# Side-chain recognition in a minibinder for translation initiation factor IF-3

The target is translation initiation factor IF-3.

Target sequence: MPREYRINKLIKAREVLVIDETGTQLGTMNTNEAVKLATDKELDLVEVAAASSPPVCRILDYGKFRYHNTRKERESKKDQKSKNSNVLKEVRFKPRIGEHDKMAKIRKVQSLLASGSKVKVSVMFRGREITHPETGMAVLKSVADEIANQAAMDKRPGFEGRFLTMTLSPVKNKVTSSTTEI

Starting binder sequence: GEEEESEEEEEERRRMREFYEKFYEEMEKMFEKNAGNPAATKFLEEFMEWFEEFYKYFMKLAQ

This is the structural model for those sequences.
């Protein structure tokens, strides 16, 4: 199961144990102070061990951190793909995607759903684009508007580092299905 | 103390409120368009729940 990391302002704990970008333990401090430390260095505060008391956070570039973890997950998907009949497809968007390109990718999502595939819809943020997540939310809304009647939400929207993702499952026709049996 | 909000912080809050209001209006139209389709309605409810959690969290941090 992929881990969801809380970052920066999304961290709920009041106090966190902080490890800086060099690996030096800075000790326990107020979360707001820790976020400021990371932001002053133009880095992120990432809650890497939420179950600890206090939770452990690292100051790091979350984009790089997520890139390495995503690469490992892709290799695992290749192995699972060879074993499963239903292949998870992915369609990626930019947060500031132009209307023509957006509709073309939405039509691809629709085609994949119609063929019976699960589809992972991702919005990839670069650099400081992540400070304006509403741009990716608007993209996901456009997708939802076009596919709500042909998809079920397999995984709710969420951030995986620089990616805002949701996973869709195909839904059978809009008319009465006479062949659905469990 | 940082009791004074910068003009940039106030403008960002205003943009988020406007974004939320427009987003909500569009979602209402999408719910109306898909009325009578339970699967589509469930999809839109889950999508809207995620958005509301995000907006609430963002607005609390801006206080």
């Amino acid at each position: 199961m992929p881990r969801e990391y809380r970052i920066n302002k999304l961290i709920k704990a009041r106090e966190v144990l902080v490890i800086d970008e060099t690996g030096t333990q800075l000790g326990t401090m107020n979360t707001n102070e820790a976020v400021k430390l990371a932001t002053d260095k133009e880095l992120d505060l990432v809650e890497v061990a939420a179950a600890s008391s206090p939770p452990v956070c690292r100051i790091l570039d979350y984009g790089k951190f997520r890139y390495h973890n995503t690469r490992k997950e892709r290799e695992s998907k290749k192995d699972q793909k060879s074993k499963n009949s239903n292949v998870l497809k992915e369609v990626r968007f930019k947060p500031r995607i132009g209307e023509h390109d957006k509709m073309a990718k939405i039509r691809k999502v629709q085609s994949l759903l119609a063929s019976g595939s699960k589809v992972k819809v991702s919005v990839m943020f670069r650099g400081r684009e992540i400070t304006h997540p509403e741009t990716g939310m608007a993209v996901l809304k456009s997708v939802a508007d076009e596919i709500a009647n042909q998809a079920a939400m397999d995984k709710r929207p969420g951030f995986e580092g620089r990616f805002l993702t949701m996973t869709l499952s195909p839904v059978k026709n809009k008319v009465t299905s006479s062949t659905t049996e469990i | 103390g940082e009791e004074e909000e910068s003009e940039e912080e106030e403008e960002e809050r205003r943009r988020m409120r406007e974004f939320y209001e427009k987003f909500y209006e569009e979602m209402e139209k999408m719910f109306e368009k898909n009325a009578g389709n339970p699967a589509a309605t469930k999809f839109l409810e889950e999508f809207m729940e995620w958005f509301e959690e995000f907006y609430k969290y963002f607005m609390k941090l801006a206080q």

Every structure and outcome described here is a computational prediction, not a laboratory measurement.

## 1. E26->Y

Predicted affinity following the binder mutation E26->Y decreases sharply relative to the starting design, which remains the template. E26, in helix 1, lies against target K141 and forms a salt bridge with it. Tyrosine cannot supply that negative charge, a plausible cause, although the variant yields no reliable bound structure to examine.

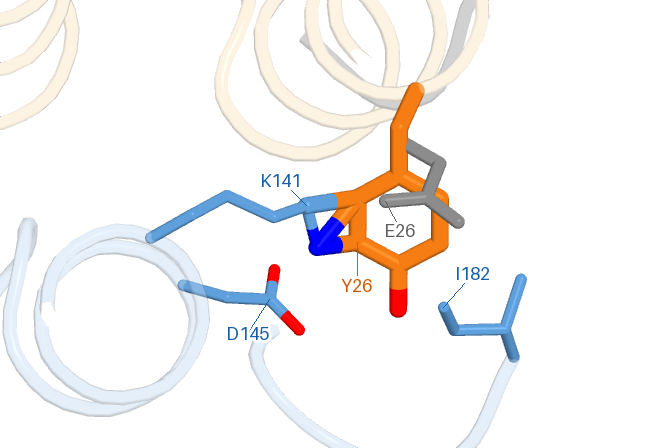
E26->Y with target K141, D145 and I182; in the close-ups, old side chains are gray, new ones orange and target residues blue. Here and below, any dashes link polar atoms that lie close in one sampled model; the text follows the consensus of the predictions, so the two can differ.

## 2. E12->I and F43->V

E12->I and F43->V are evaluated together, and the prediction is strongly unfavorable. The template stands. E12 in helix 1 only grazes target T131, whereas F43 in helix 2 nestles among target A144, I147, A148, A151, A152, M153 and L168. Valine probably underfills this hydrophobic patch, but the variant has no dependable docking and the mutations are not separated.

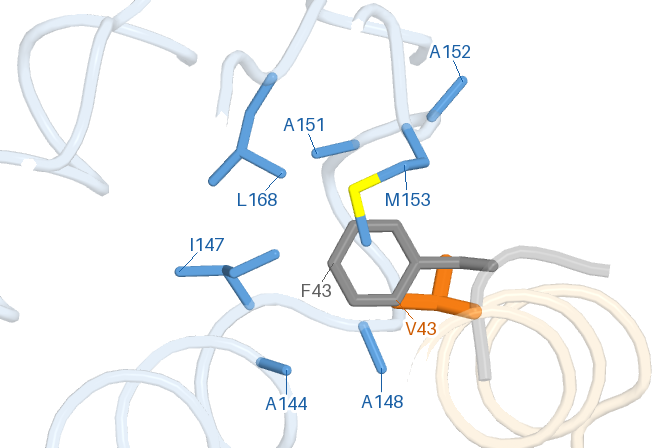
F43->V with target A144, I147, A148, A151, A152, M153 and L168.

## 3. W50->G

W50->G appears to improve predicted binding greatly, and the variant becomes the template. The helix 2 tryptophan contacts target M137, P157 and L164 and hydrogen-bonds to the P157 backbone. Glycine merely brushes target R156 and P157. The binder shifts, however, and in helix 1, R15 gains target H132, M16 gains M137 and F19 gains A138. The bulky indole may have prevented a better overall fit.

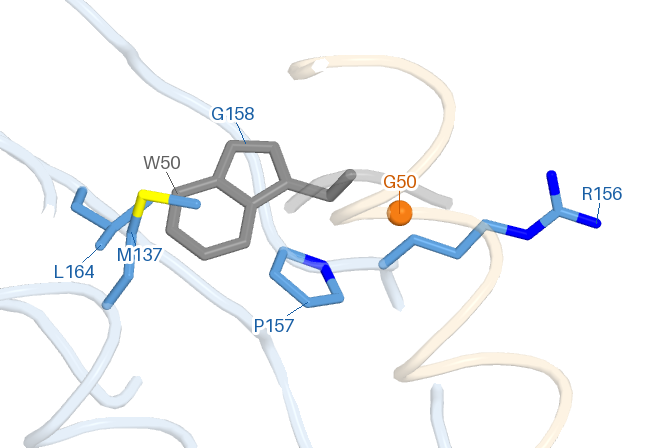
W50->G with target M137, R156, P157, G158 and L164.

## 4. L61->E

With L61->E, modelled affinity is essentially maintained, and the template is unchanged. Neither side chain at this binder loop position engages the target consistently, which probably explains why the added charge matters little.

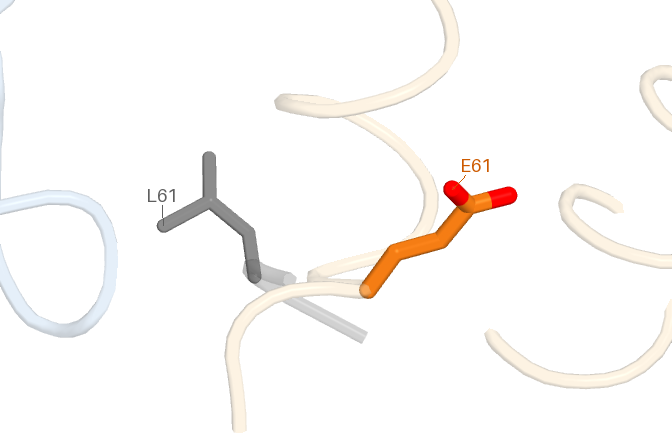
L61->E, with the old binder superimposed on the new pose and no target residue near enough to draw.

## 5. F51->M and F54->V

The combination of F51->M and F54->V is predicted to enhance affinity, and both mutations enter the template. In helix 2, M51 keeps target M137 and P157 but gives up L140, while V54 keeps target M137 and F159 and adds L164. Binder F58 now reaches target P133 and F159, and binder E8 forms a salt bridge with target R128. Slimmer hydrophobic side chains may let the surfaces settle together, though neither mutation can be credited individually.

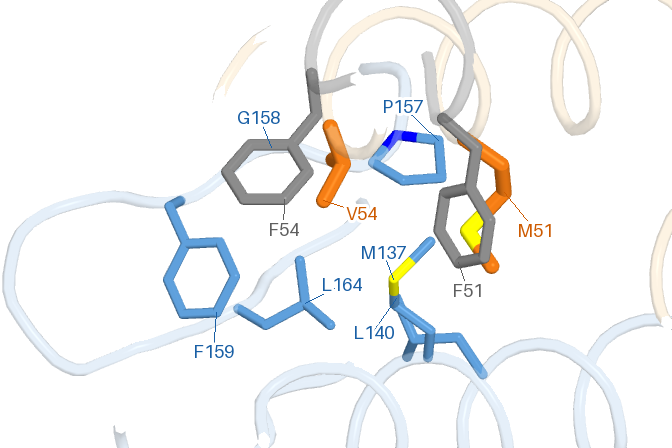
F51->M and F54->V with target M137, L140, P157, F159 and L164.

## 6. E12->I

Computed affinity following E12->I alone stays about level, so the template keeps E12. This helix 1 glutamate rests against target T131, and isoleucine extends the contact to P133 without evident benefit. Its tolerance here points toward F43->V as the liability in variant 2, although the template has since changed.

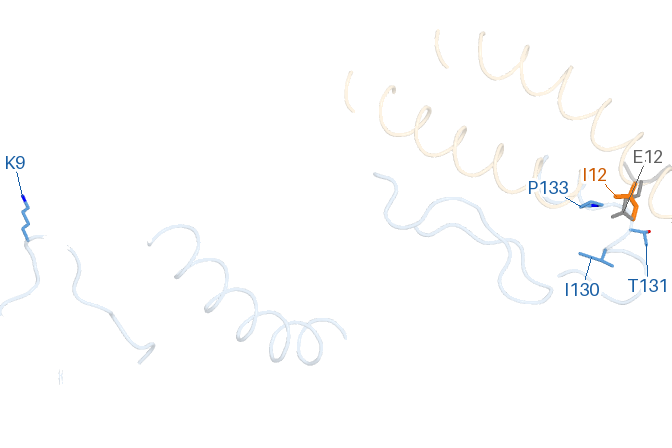
E12->I with target K9, I130, T131 and P133.

## 7. N34->Y

N34->Y is evaluated next, and the prediction is neutral. The mutation is not retained. N34, in helix 1, has no lasting partner on the target. Tyrosine hydrogen-bonds to the backbone of target D145 and leans on A148 and N149, but binder M30 loses target A144. The gain and loss may offset each other.

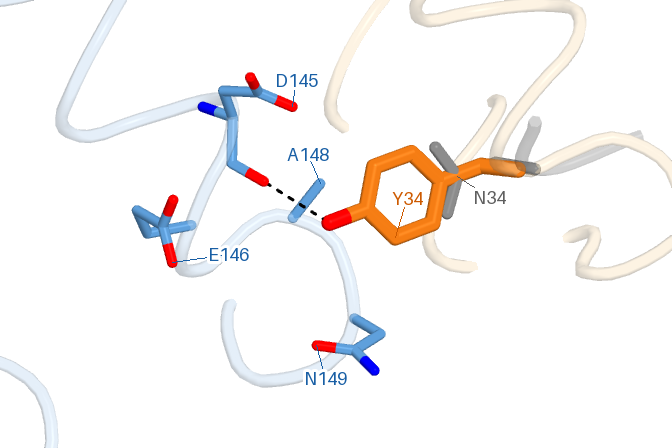
N34->Y with target D145, E146, A148 and N149.

## 8. E12->I and N34->Y

Together, E12->I and N34->Y appear to have little effect on predicted binding, leaving the template as it is. Each repeats its solo behavior: I12 touches target T131 and P133, and Y34 engages target D145, A148 and N149, while binder M30 again loses A144. Enlarging both ends of the interface brings no apparent synergy.

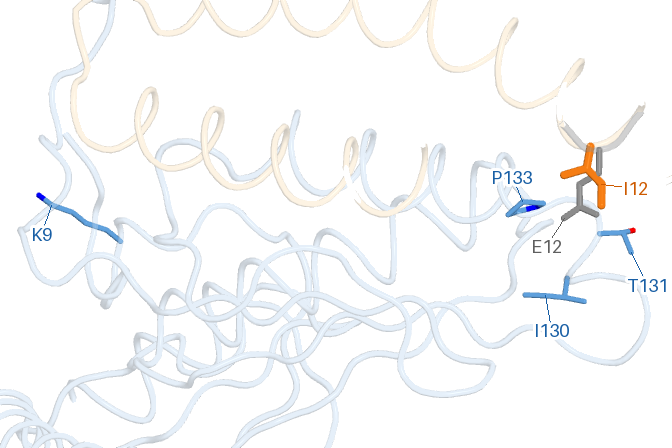
E12->I with target K9, I130, T131 and P133.

## 9. M30->W

With M30->W, modelled affinity worsens, and the template keeps its methionine. M30 in helix 1 lies across target A144 and D145; tryptophan retains A144 but trades D145 for A148. Binder L44 loses target A148, and the salt bridge from binder E8 to target R128 disappears. Binder M27 gains target K141 and binder E53 pairs with target R156, apparently without compensating. The rigid ring may crowd a space better suited to a flexible chain.

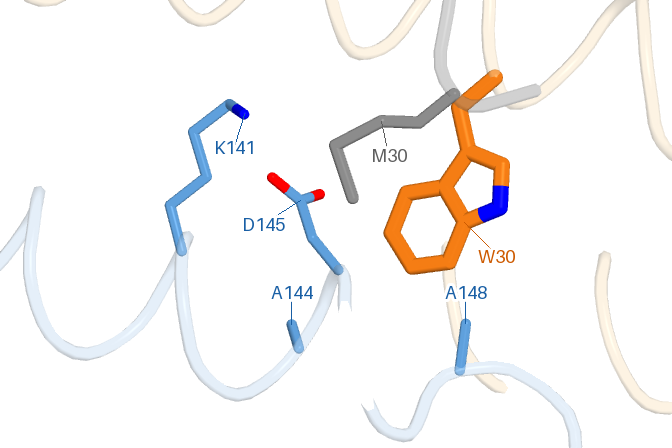
M30->W with target K141, A144, D145 and A148.

## 10. E9->A and M51->F

The combination of E9->A and M51->F is predicted to reduce affinity and is discarded. Position 9 in helix 1 stays clear of the target with either residue. Restoring F51 recovers target L140 alongside M137 and P157, but binder M16 loses target E134. Aromatic bulk at 51 is the likelier cause, consistent with variant 5, though an indirect effect of A9 cannot be excluded.

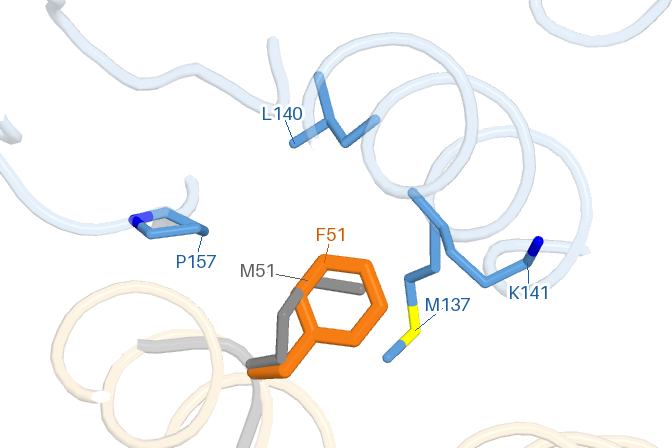
M51->F with target M137, L140, K141 and P157.

## 11. M16->Y and F58->L

Expected affinity following M16->Y and F58->L is roughly maintained, and neither is carried forward. In helix 1, Y16 keeps target P133 and E134 but loses M137. In helix 2, L58 preserves the phenylalanine's contacts with target P133 and F159. Binder V54 gains target P157, while binder E8 and E12 release target R128 and T131, respectively. This end of the interface seems to tolerate rearrangement.

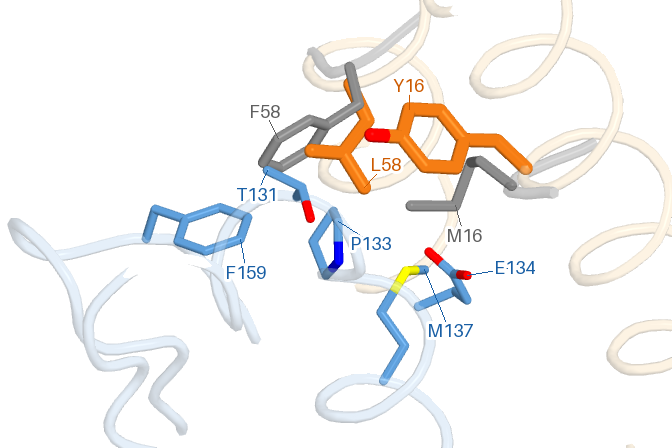
M16->Y and F58->L with target T131, P133, E134, M137 and F159.

## 12. E7->A

E7->A is evaluated for its effect on binding, and the computed verdict is neutral. The template persists. Neither residue at this helix 1 position holds on to the target. Neighboring E8 loses its salt bridge to target R128, suggesting that this ion pair is dispensable.

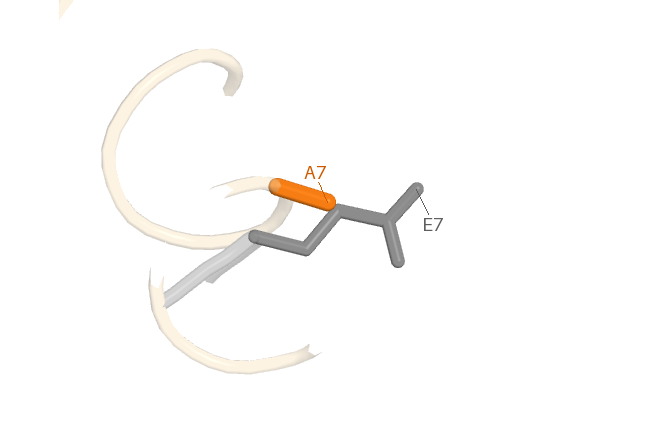
E7->A, with no target residue near enough to draw.

## 13. E53->R

E53->R appears to leave predicted binding much the same and is not adopted. Neither glutamate nor arginine at this helix 2 position makes a persistent target contact. Binder E49 stops resting against target R156, but the charge reversal carries no clear cost.

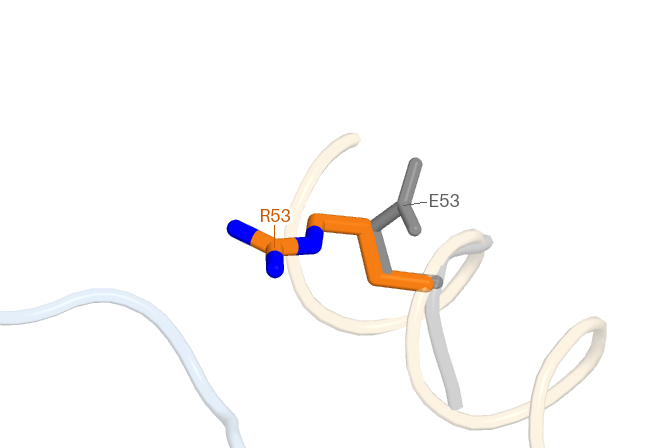
E53->R, with the old binder superimposed on the new pose and no target residue near enough to draw.

## 14. F19->Y and M51->L

With F19->Y and M51->L, modelled affinity worsens greatly, and the template stands. F19 in helix 1 covers target E134, M137 and A138. Tyrosine keeps only E134, hydrogen-bonding to its backbone, while L51 retains the methionine's partners, target M137 and P157. Binder E8, E12 and M16 lose target R128, T131 and M137, respectively. The hydroxyl may pull the ring out of its nonpolar seat, but branched L51 could also contribute.

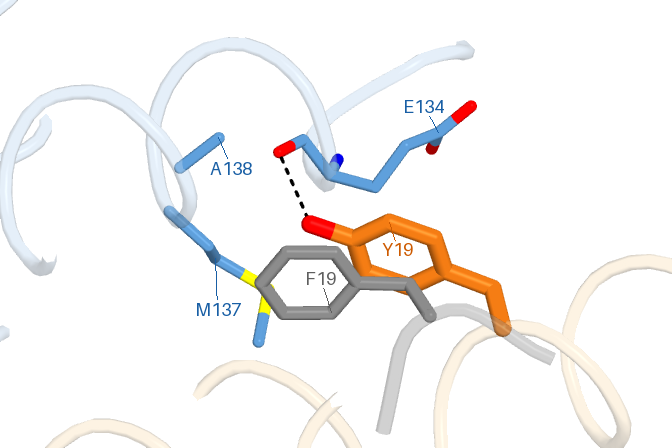
F19->Y with target E134, M137 and A138.

## 15. F58->V

F58->V is predicted to be an affinity-neutral change, so the template keeps F58. The shorter helix 2 side chain retains target P133 but loses F159, while binder V54 gains target P157. An aromatic ring seems unnecessary here, in agreement with variant 11.

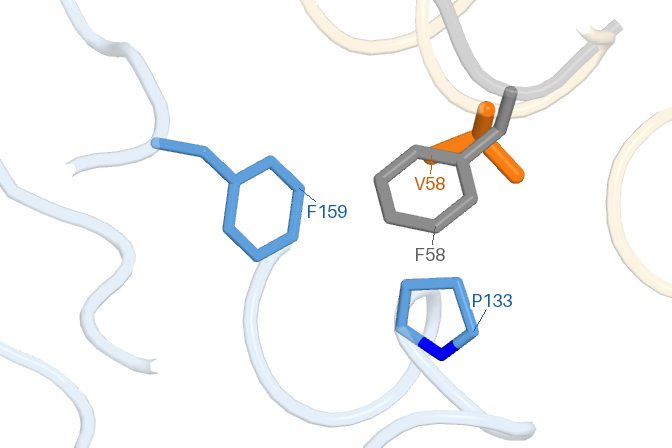
F58->V with target P133 and F159.

## The best design and what IF-3 asks of a binder

Variant 5 is the best overall. It carries W50->G, F51->M and F54->V, has a confidently modelled interface, and is predicted to bind far better than the starting design.

Final binder sequence: GEEEESEEEEEERRRMREFYEKFYEEMEKMFEKNAGNPAATKFLEEFMEGMEEVYKYFMKLAQ

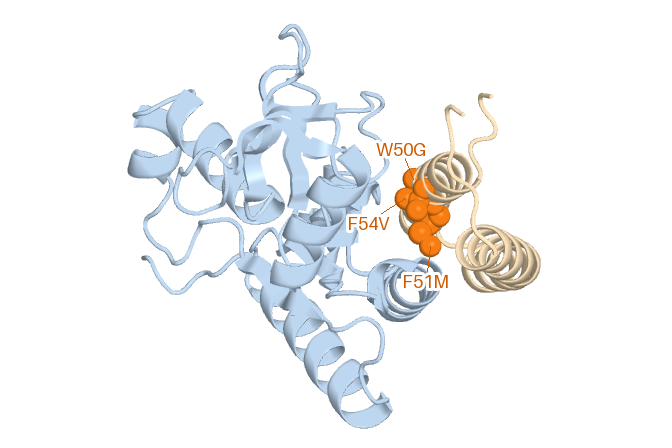
The whole final complex, with the target pale blue, the binder pale orange and side chains that differ from the start as orange spheres.

The predictions favor a hydrophobic core with bulk in selected places. Binder F43 fills the patch around target A144, I147, M153 and L168, and binder F19 covers target M137 and A138. Both are best kept as phenylalanine, although each was mutated only alongside another residue. Binder F47, never varied, spans target L140, M153, P157 and M166.

Near target M137 and P157, the models prefer less bulk: glycine at binder position 50, with methionine at 51 and valine at 54 as a pair. Flexible methionine also suits position 30, against target A144 and D145.

Around the core, an acidic residue at binder position 26 is favored opposite target K141. Binder R15 pairs with target E134, and binder E46 and E49 with target R156, though these residues are untested. Binder positions 7, 12, 34, 53, 58 and 61 tolerate the substitutions tried.

The models argue against tryptophan at 30 or 50, tyrosine at 26 and, less certainly, a small residue at 43, a hydroxyl at 19 or phenylalanine at 51. Extra peripheral contacts bring no clear predicted gain, whereas the largest improvement comes from removing a side chain that already has partners on the target.